Designing a minibinder for an excisionase-family DNA-binding domain

The starting design is a 65-residue minibinder of two helices, both lying against the target, an excisionase-family DNA-binding domain from Eubacteriales. All structures and outcomes here are computed from models of the complex, and none is measured.

Target: MFKIRMDTETGFLSELNGLFSNRTEWHPRPLLEATEENCEAFRLWLEMLWAELPEALPTQTAAELVGYNPQRIHELIREETLHSIKMGNTQYCVKEEFICYMASPQKLSNPRTERYKELIREFKYKQRRCKRRMMNADT

Starting design: SKELEKYLELANRVLRSKKYDMNETEEYLKMDPDSEEAQEDLAELQMDYSETLIIKKRIIKHINQ

Backbone model:
Amino acid sequence: MFKIRMDTETGFLSELNGLFSNRTEWHPRPLLEATEENCEAFRLWLEMLWAELPEALPTQTAAELVGYNPQRIHELIREETLHSIKMGNTQYCVKEEFICYMASPQKLSNPRTERYKELIREFKYKQRRCKRRMMNADT
Amino acid sequence: SKELEKYLELANRVLRSKKYDMNETEEYLKMDPDSEEAQEDLAELQMDYSETLIIKKRIIKHINQ
């Protein structure tokens, strides 16, 4: 007799639903712990990384920086998480507010896009090289 | 079933994400082999990848019945 098979697809589907319905189980630890120290260091790193970008940040640019679709940026504006101004056909958000949002504990603890995960990895693992070129001059 | 195929797709997305993360961590370790943080992260990613692969194989088995 070959292997005993689960006789109910429903039973296995219920198990899978449990495994996948809690998305944090597939990423049980963030790439970077969202401590106050890490959030502040990441915020400063983003300020340096994006220093050449204008303070009136086009919403399309903000989305591209972190791998969001532009609709997500508009949701943040509607929620008043980001303040904005529209000039002509282009909507702009405040770069400083966007950086603070992206460095918040909520976002660091649950990164949702591959581009944002890449930013966190660049900060976490490669920061020694970048930090020496960018941050040690301020001490 | 259609539901199993959706879970197979999700498992494959997780595997690709974990594999990408593992490759990036391995490349970092070539430059800084003594990084304990990167070594620990790599081990955790490898465990996550193996667990997800086991789940994928179980899904495939159920689909092929």
């Amino acid at each position: 007799m070959f292997k005993i098979r689960m006789d109910t697809e429903t039973g296995f589907l219920s198990e899978l639903n449990g495994l996948f319905s809690n998305r944090t189980e597939w990423h049980p630890r963030p790439l970077l712990e969202a401590t106050e120290e890490n959030c502040e260091a990441f915020r400063l790193w983003l300020e340096m990384l994006w220093a050449e970008l204008p303070e009136a940040l086009p919403t399309q640019t903000a989305a591209e920086l972190v791998g969001y679709n532009p609709q997500r940026i508009h949701e943040l504006i509607r929620e008043e998480t980001l303040h904005s101004i529209k000039m002509g056909n282009t909507q702009y958000c405040v770069k400083e507010e966007f950086i603070c949002y992206m460095a918040s504990p909520q976002k660091l603890s649950n990164p949702r896009t591959e581009r944002y995960k890449e930013l966190i990895r660049e900060f976490k693992y490669k920061q020694r090289r970048c930090k020496r070129r960018m941050m040690n001059a301020d001490t | 079933s259609k539901e199993l195929e959706k879970y197979l797709e999700l498992a494959n997305r997780v595997l690709r994400s974990k594999k990408y993360d593992m490759n990036e961590t391995e490349e970092y370790l070539k430059m800084d082999p003594d990084s304990e943080e990167a070594q620990e992260d790599l081990a955790e990613l490898q465990m996550d990848y193996s667990e997800t692969l086991i789940i994928k194989k179980r899904i495939i088995k159920h689909i092929n019945q």

Near the binder's two ends, L4, Y7, L10, I55 and I59 cover a hydrophobic patch that includes target F12, L13, L16, L19 and F20. Toward the turn between its helices, the binder meets a highly charged target helix carrying E114, R121, K124 and Y125.

Trial 1. Y28L, D41W and R58M replace binder residues that touch target Y125 and K126, pair with target K124, and pair with target E15, respectively. The variant underperforms the starting design in silico and has no reliable pose. Losing salt bridges and hydrogen bonds to Y125 may be responsible, though the substitutions cannot be separated.

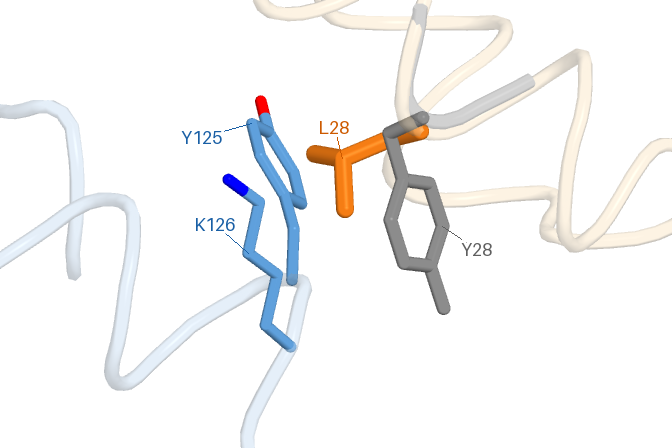
Y28L is overlaid on the earlier pose beside target Y125 and K126, with the old side chain gray, the new one orange and target residues blue. The close-ups each come from a single predicted structure, whose polar contacts are dashed; the discussion ignores those that don't recur across predictions.

Trial 2. Y7Q changes the binder tyrosine that lies across target L13, L16, N17 and F20 and hydrogen-bonds to the N17 backbone. Predicted binding is weaker, and the model cannot place the binder with confidence. Glutamine probably covers this hydrophobic surface less well than a ring.

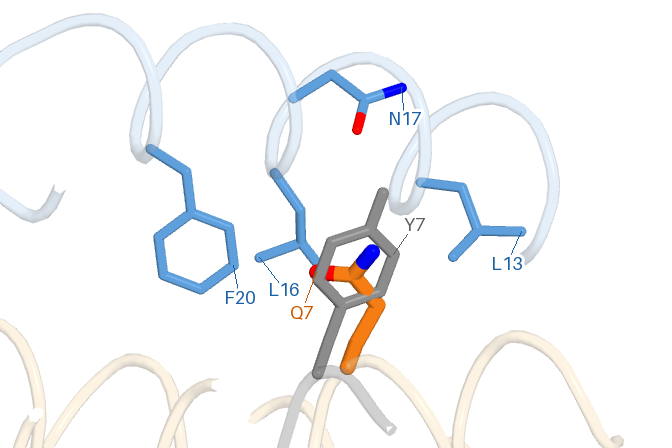
Y7Q is shown with target L13, L16, N17 and F20.

Trial 3. Y20F removes the hydroxyl from a helix 1 residue that only grazes target E114, E118 and R121. Predicted affinity is about the same, and the starting design is kept. The phenylalanine rests on E114, and the hydroxyl seems to add little in this pose.

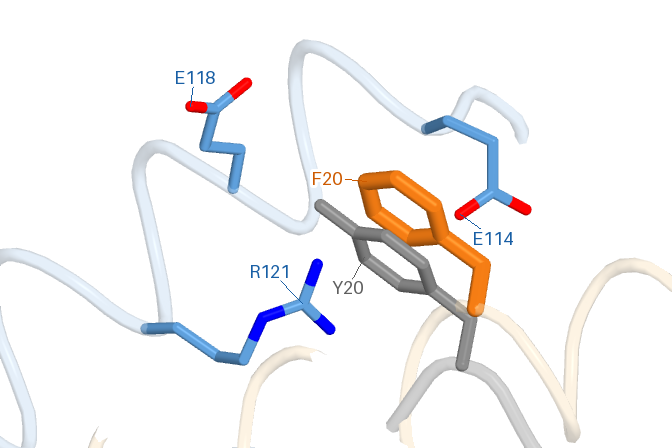
Y20F is shown with target E114, E118 and R121.

Trial 4. E3Y, L10Y and D21E alter helix 1 residues that touch target L13, F20 and R121, respectively, with binder D21 also close to the like charge of target E114. This variant outperforms the starting design in silico and becomes the best design so far. Binder Y3 skims L13, Y10 stays on F20, and E21 has no consistent partner. Better coverage of F20 or less repulsion from E114 could help, but neither is tested alone.

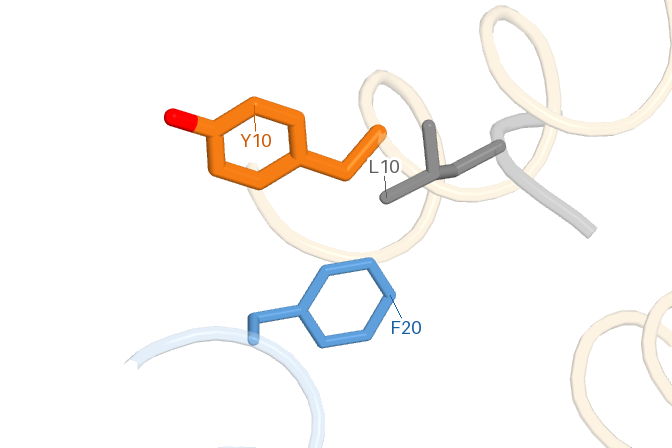
L10Y is shown with target F20.

Trial 5. E24L replaces a helix 1 glutamate that leans on target R121 without forming a salt bridge. Predicted binding is much stronger, and the substitution is carried forward. The binder shifts, setting its L24 against target R121, E122 and K126, while binder S17 gains a hydrogen bond to target E118. Leucine probably suits the hydrocarbon stems of these charged side chains and avoids placing an acid beside E122.

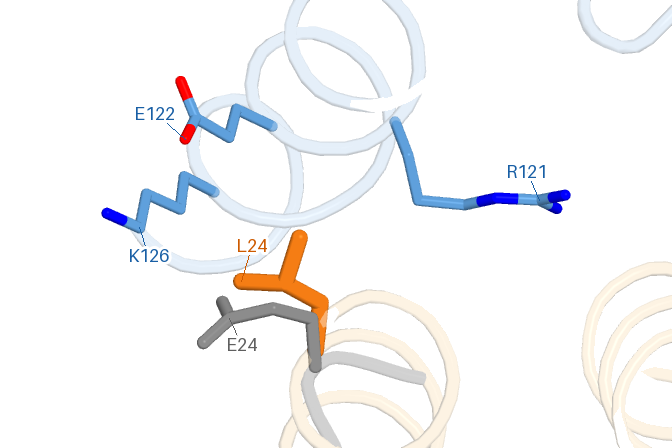
E24L is shown with target R121, E122 and K126, with the old binder overlaid on the new pose.

Trial 6. E44N changes the helix 2 glutamate that forms a salt bridge with target R29. The variant is expected to be a far weaker binder than the best design so far. Asparagine still hydrogen-bonds to R29, but the charge pairing is gone, as is the link from binder S17 to target E118. A short, neutral amide appears to be a poor replacement for the acid.

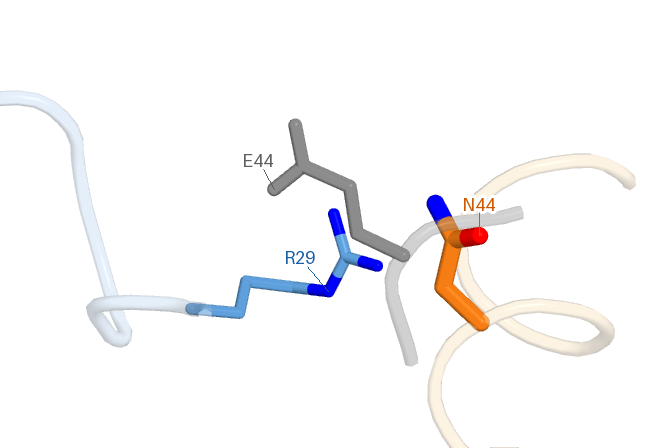
E44N is shown with target R29.

Trial 7. Y10L, E21F and H62R change binder residues that cover target F20, now pair with target R121, and touch target D7 and F12, respectively. By the model, the result is less likely to bind. Binder L10 keeps F20, F21 lies on target E118, R121 and E122, and R62 keeps F12 while reaching the target T8 backbone. The lost salt bridge to R121 may matter, although others form elsewhere.

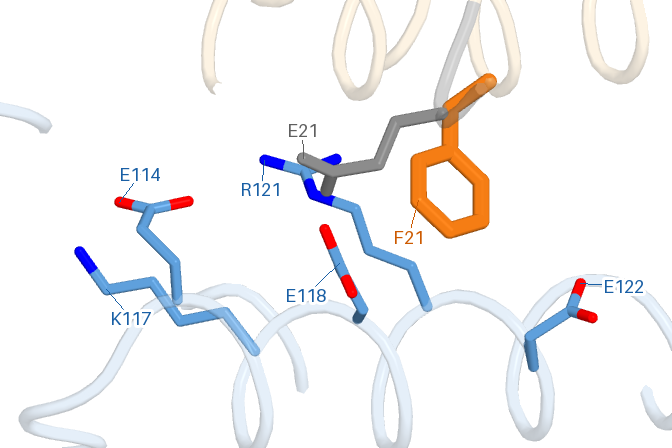
E21F is shown with target E114, K117, E118, R121 and E122.

Trial 8. S1E, Y3F and E40H alter binder residues that hydrogen-bond to target E9, touch target L13, and brush target R29, respectively. Predicted affinity is much lower, with no dependable pose. An acid beside E9 could be repelled, but the other substitutions may contribute.

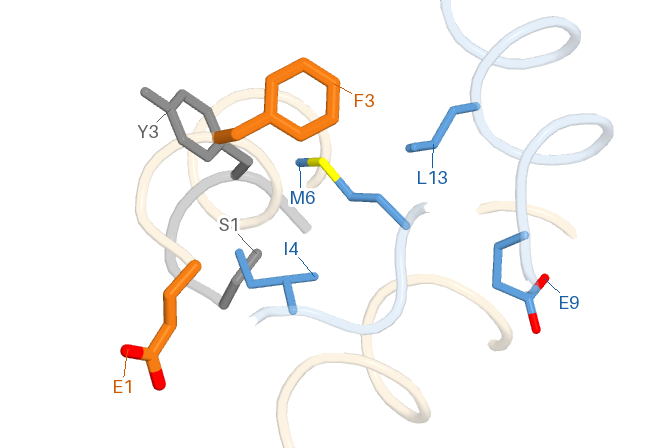
Y3F and S1E are shown with target I4, M6, E9 and L13.

Trial 9. L4Q, L45F and I59L replace binder side chains resting on target E9, F12 and L13, on R121, and on F12 and L16, respectively. The variant underperforms badly in silico, and its placement is uncertain. Glutamine brings polarity into the hydrophobic patch, and the other two changes of shape may also fit poorly.

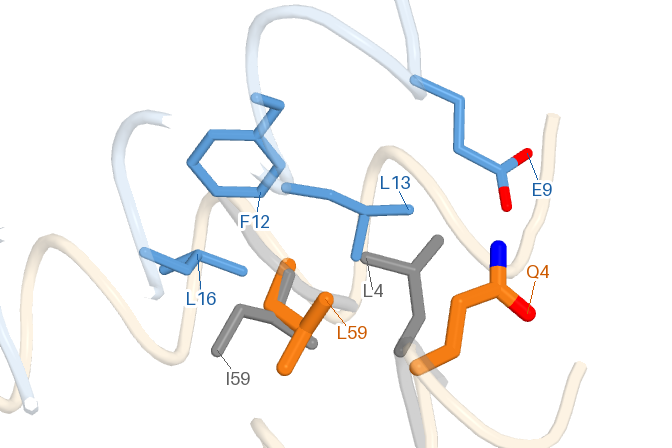
L4Q and I59L are overlaid on the earlier pose beside target E9, F12, L13 and L16.

Trial 10. Y7E puts an acid in place of the binder ring spanning target L13, L16, N17 and F20. Predicted binding is far weaker. The pose moves, and the glutamate retains only L16. As with glutamine, the likely cost is lost hydrophobic coverage, here compounded by a charge.

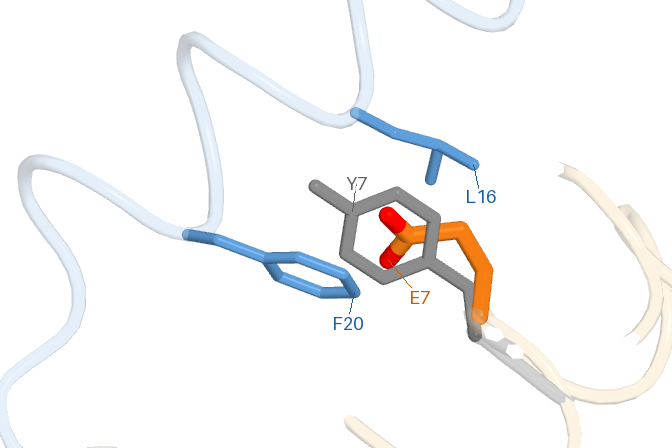
Y7E is shown with target L16 and F20, with the old binder overlaid on the new pose.

Trial 11. A38F enlarges a helix 2 alanine that sits against target Y125. The model makes binding much less likely and settles on no clear pose. There is probably too little room for a ring so close to Y125.

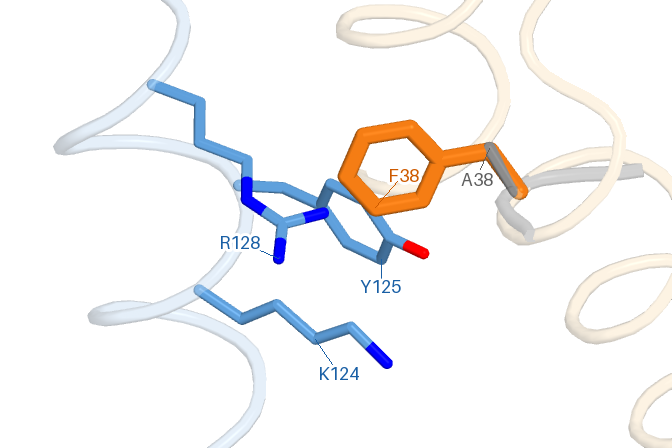
A38F is overlaid on the earlier pose beside target K124, Y125 and R128.

Trial 12. A11W replaces a helix 1 alanine at the edge of target F20. The expected result is a much weaker binder, with no trustworthy pose. Tryptophan may crowd F20 or the neighboring binder side chains.

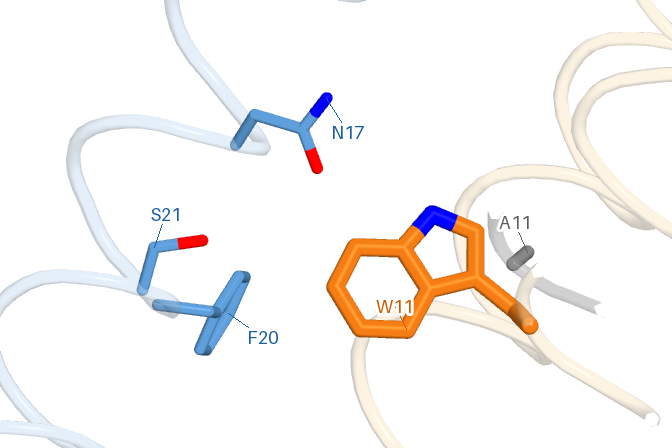
A11W is shown with target N17, F20 and S21.

Trial 13. L4N changes only the binder leucine nestled among target E9, F12 and L13. Predicted affinity falls sharply, and the binder's position becomes uncertain. Together with the variant containing L4Q, this suggests that the site needs a hydrophobic side chain.

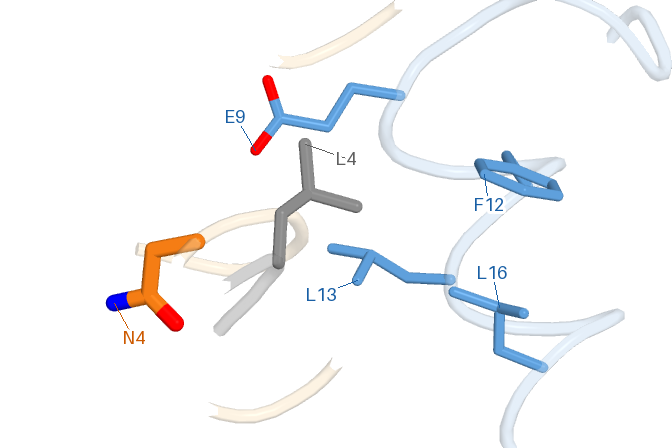
L4N is overlaid on the earlier pose beside target E9, F12, L13 and L16.

Trial 14. H62V replaces the histidine near the end of helix 2 that contacts target D7 and F12. In silico, it falls far behind the best design so far and yields no convincing pose. Valine may be too short to reach F12, and its branching is less favorable in a helix.

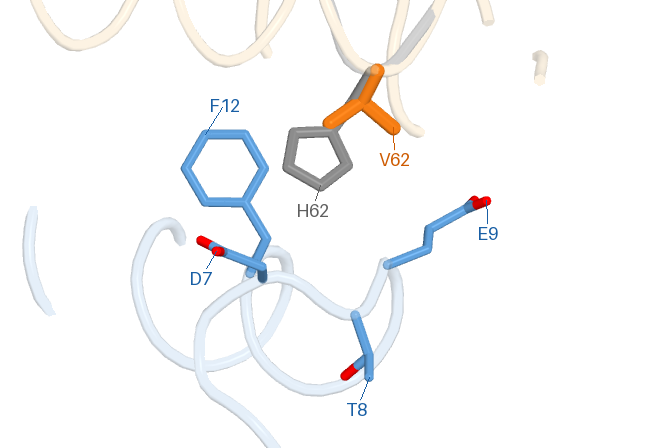
H62V is overlaid on the earlier pose beside target D7, T8, E9 and F12.

Trial 15. S1K, Y20V and L45I change binder residues that hydrogen-bond to target E9, now engage target E118 and E122, and rest on target R121, respectively. Binding is predicted to be much weaker. The binder shifts, its V20 meets R121, and its K1 and I45 find no lasting partners. Binder Y7 also leaves target L13, so the cost may be spread across the interface.

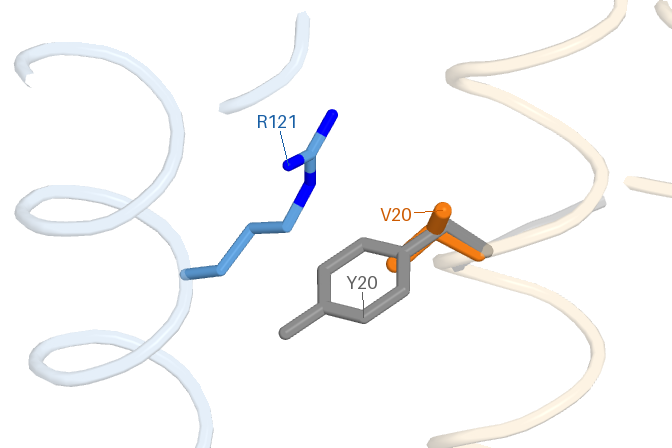
Y20V is shown with target R121, with the old binder overlaid on the new pose.

Trial 16. Y10I, V14N and I55F replace binder residues that all touch target F20, with V14 also meeting target E114 and I55 target L19. The variant is far less likely to bind, by the model. All three new side chains reach target W26, and binder F55 also spreads onto target F12 and L16. These gains apparently fail to offset losses elsewhere, where binder S17 leaves target E118 and binder T25 leaves target Y125.

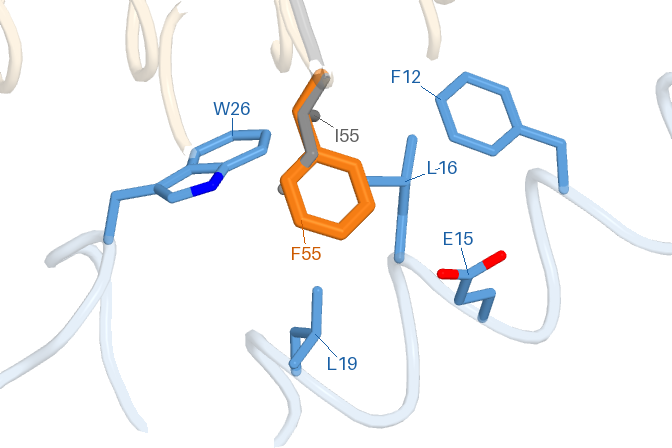
I55F is shown with target F12, E15, L16, L19 and W26, with the old binder overlaid on the new pose.

Trial 17. D48L replaces a helix 2 aspartate with no regular target contact. Predicted affinity is much higher, making this the best design so far. The leucine lies against target H27, and binder R13 gains a salt bridge to target E118, although some contacts near the binder's turn are lost. Exchanging an idle charge for a hydrophobic contact probably helps, as may leucine's preference for helices.

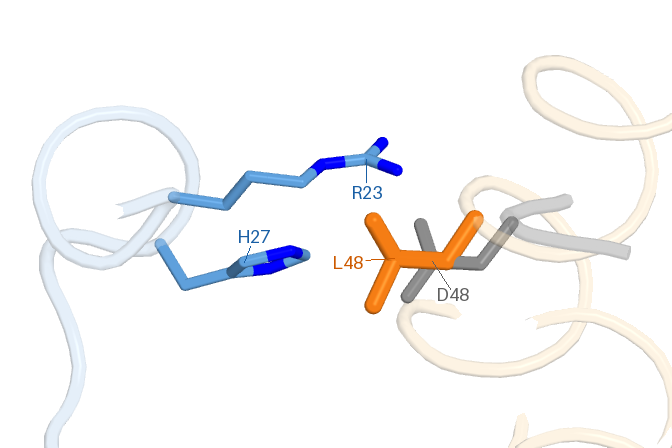
D48L is shown with target R23 and H27.

Trial 18. A11N gives a polar side chain to the binder position bordering target F20. Predicted binding is essentially unchanged, and the substitution is not kept. Asparagine touches F20 while binder I55 loses that contact, perhaps an even trade. The site seems to tolerate a modest side chain better than tryptophan.

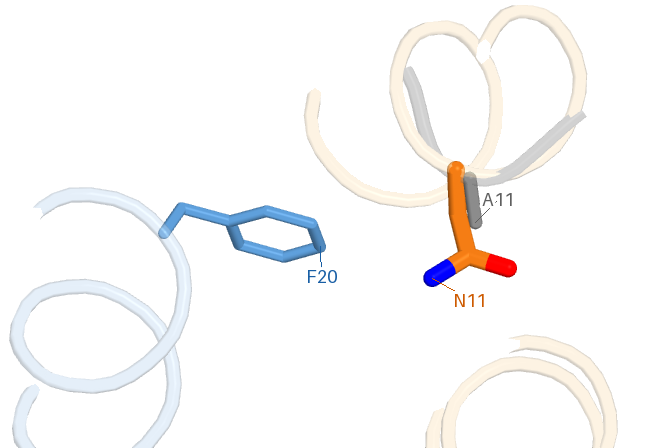
A11N is shown with target F20.

Trial 19. Y7R, S17N and H62R change binder residues that span the target patch from L13 to F20, hydrogen-bond to target E114 and E118, and touch target F12, respectively. The design underperforms by a wide margin in silico and cannot be placed reliably. Losing binder Y7 is a plausible cause given the earlier substitutions there, but it is not isolated here.

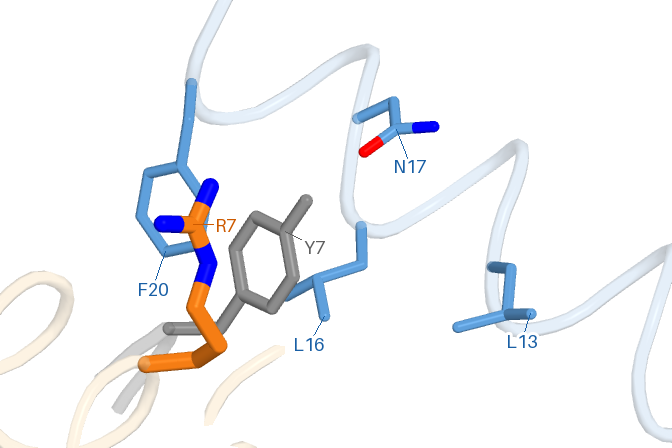
Y7R is shown with target L13, L16, N17 and F20.

The best design overall comes from trial 17 and carries E3Y, L10Y, D21E, E24L and D48L. It has a confidently modelled interface and is expected to be a much stronger binder than the starting design.

Final design: SKYLEKYLEYANRVLRSKKYEMNLTEEYLKMDPDSEEAQEDLAELQMLYSETLIIKKRIIKHINQ

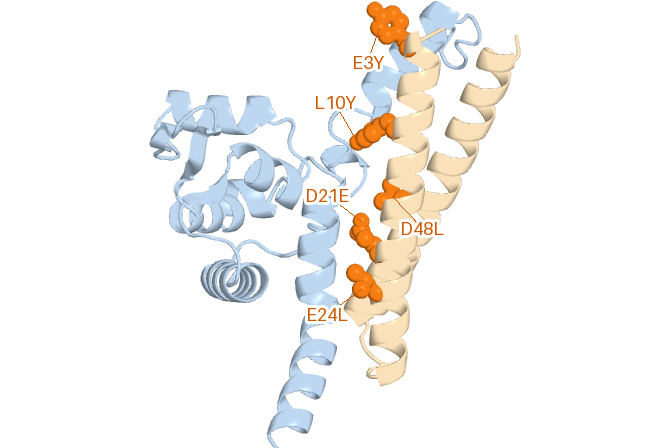
The final complex is shown with the target pale blue, the binder pale orange and side chains that differ from the start as orange spheres.

The predictions favor hydrophobic coverage of the target patch from F12 to F20, with leucine at binder position 4, tyrosine at 7 and histidine at 62. Binder Y10, I55 and I59 complete that surface, though they are only changed alongside other residues. The clearest predicted gains come from replacing acids that lack a salt bridge with leucine, at binder position 24 against target R121, E122 and K126, and at 48 against target H27.

Paired charges appear worth keeping, especially binder E44 opposite target R29. Binder D41 also pairs with target R29, R121 and K124, while binder R13 and S17 hold target E118. The predictions favor a small residue at binder position 38 and a small or modest one at 11. They disfavor large rings at those two sites, amides at 4, 7 or 44, an acid at 7, and valine at 62.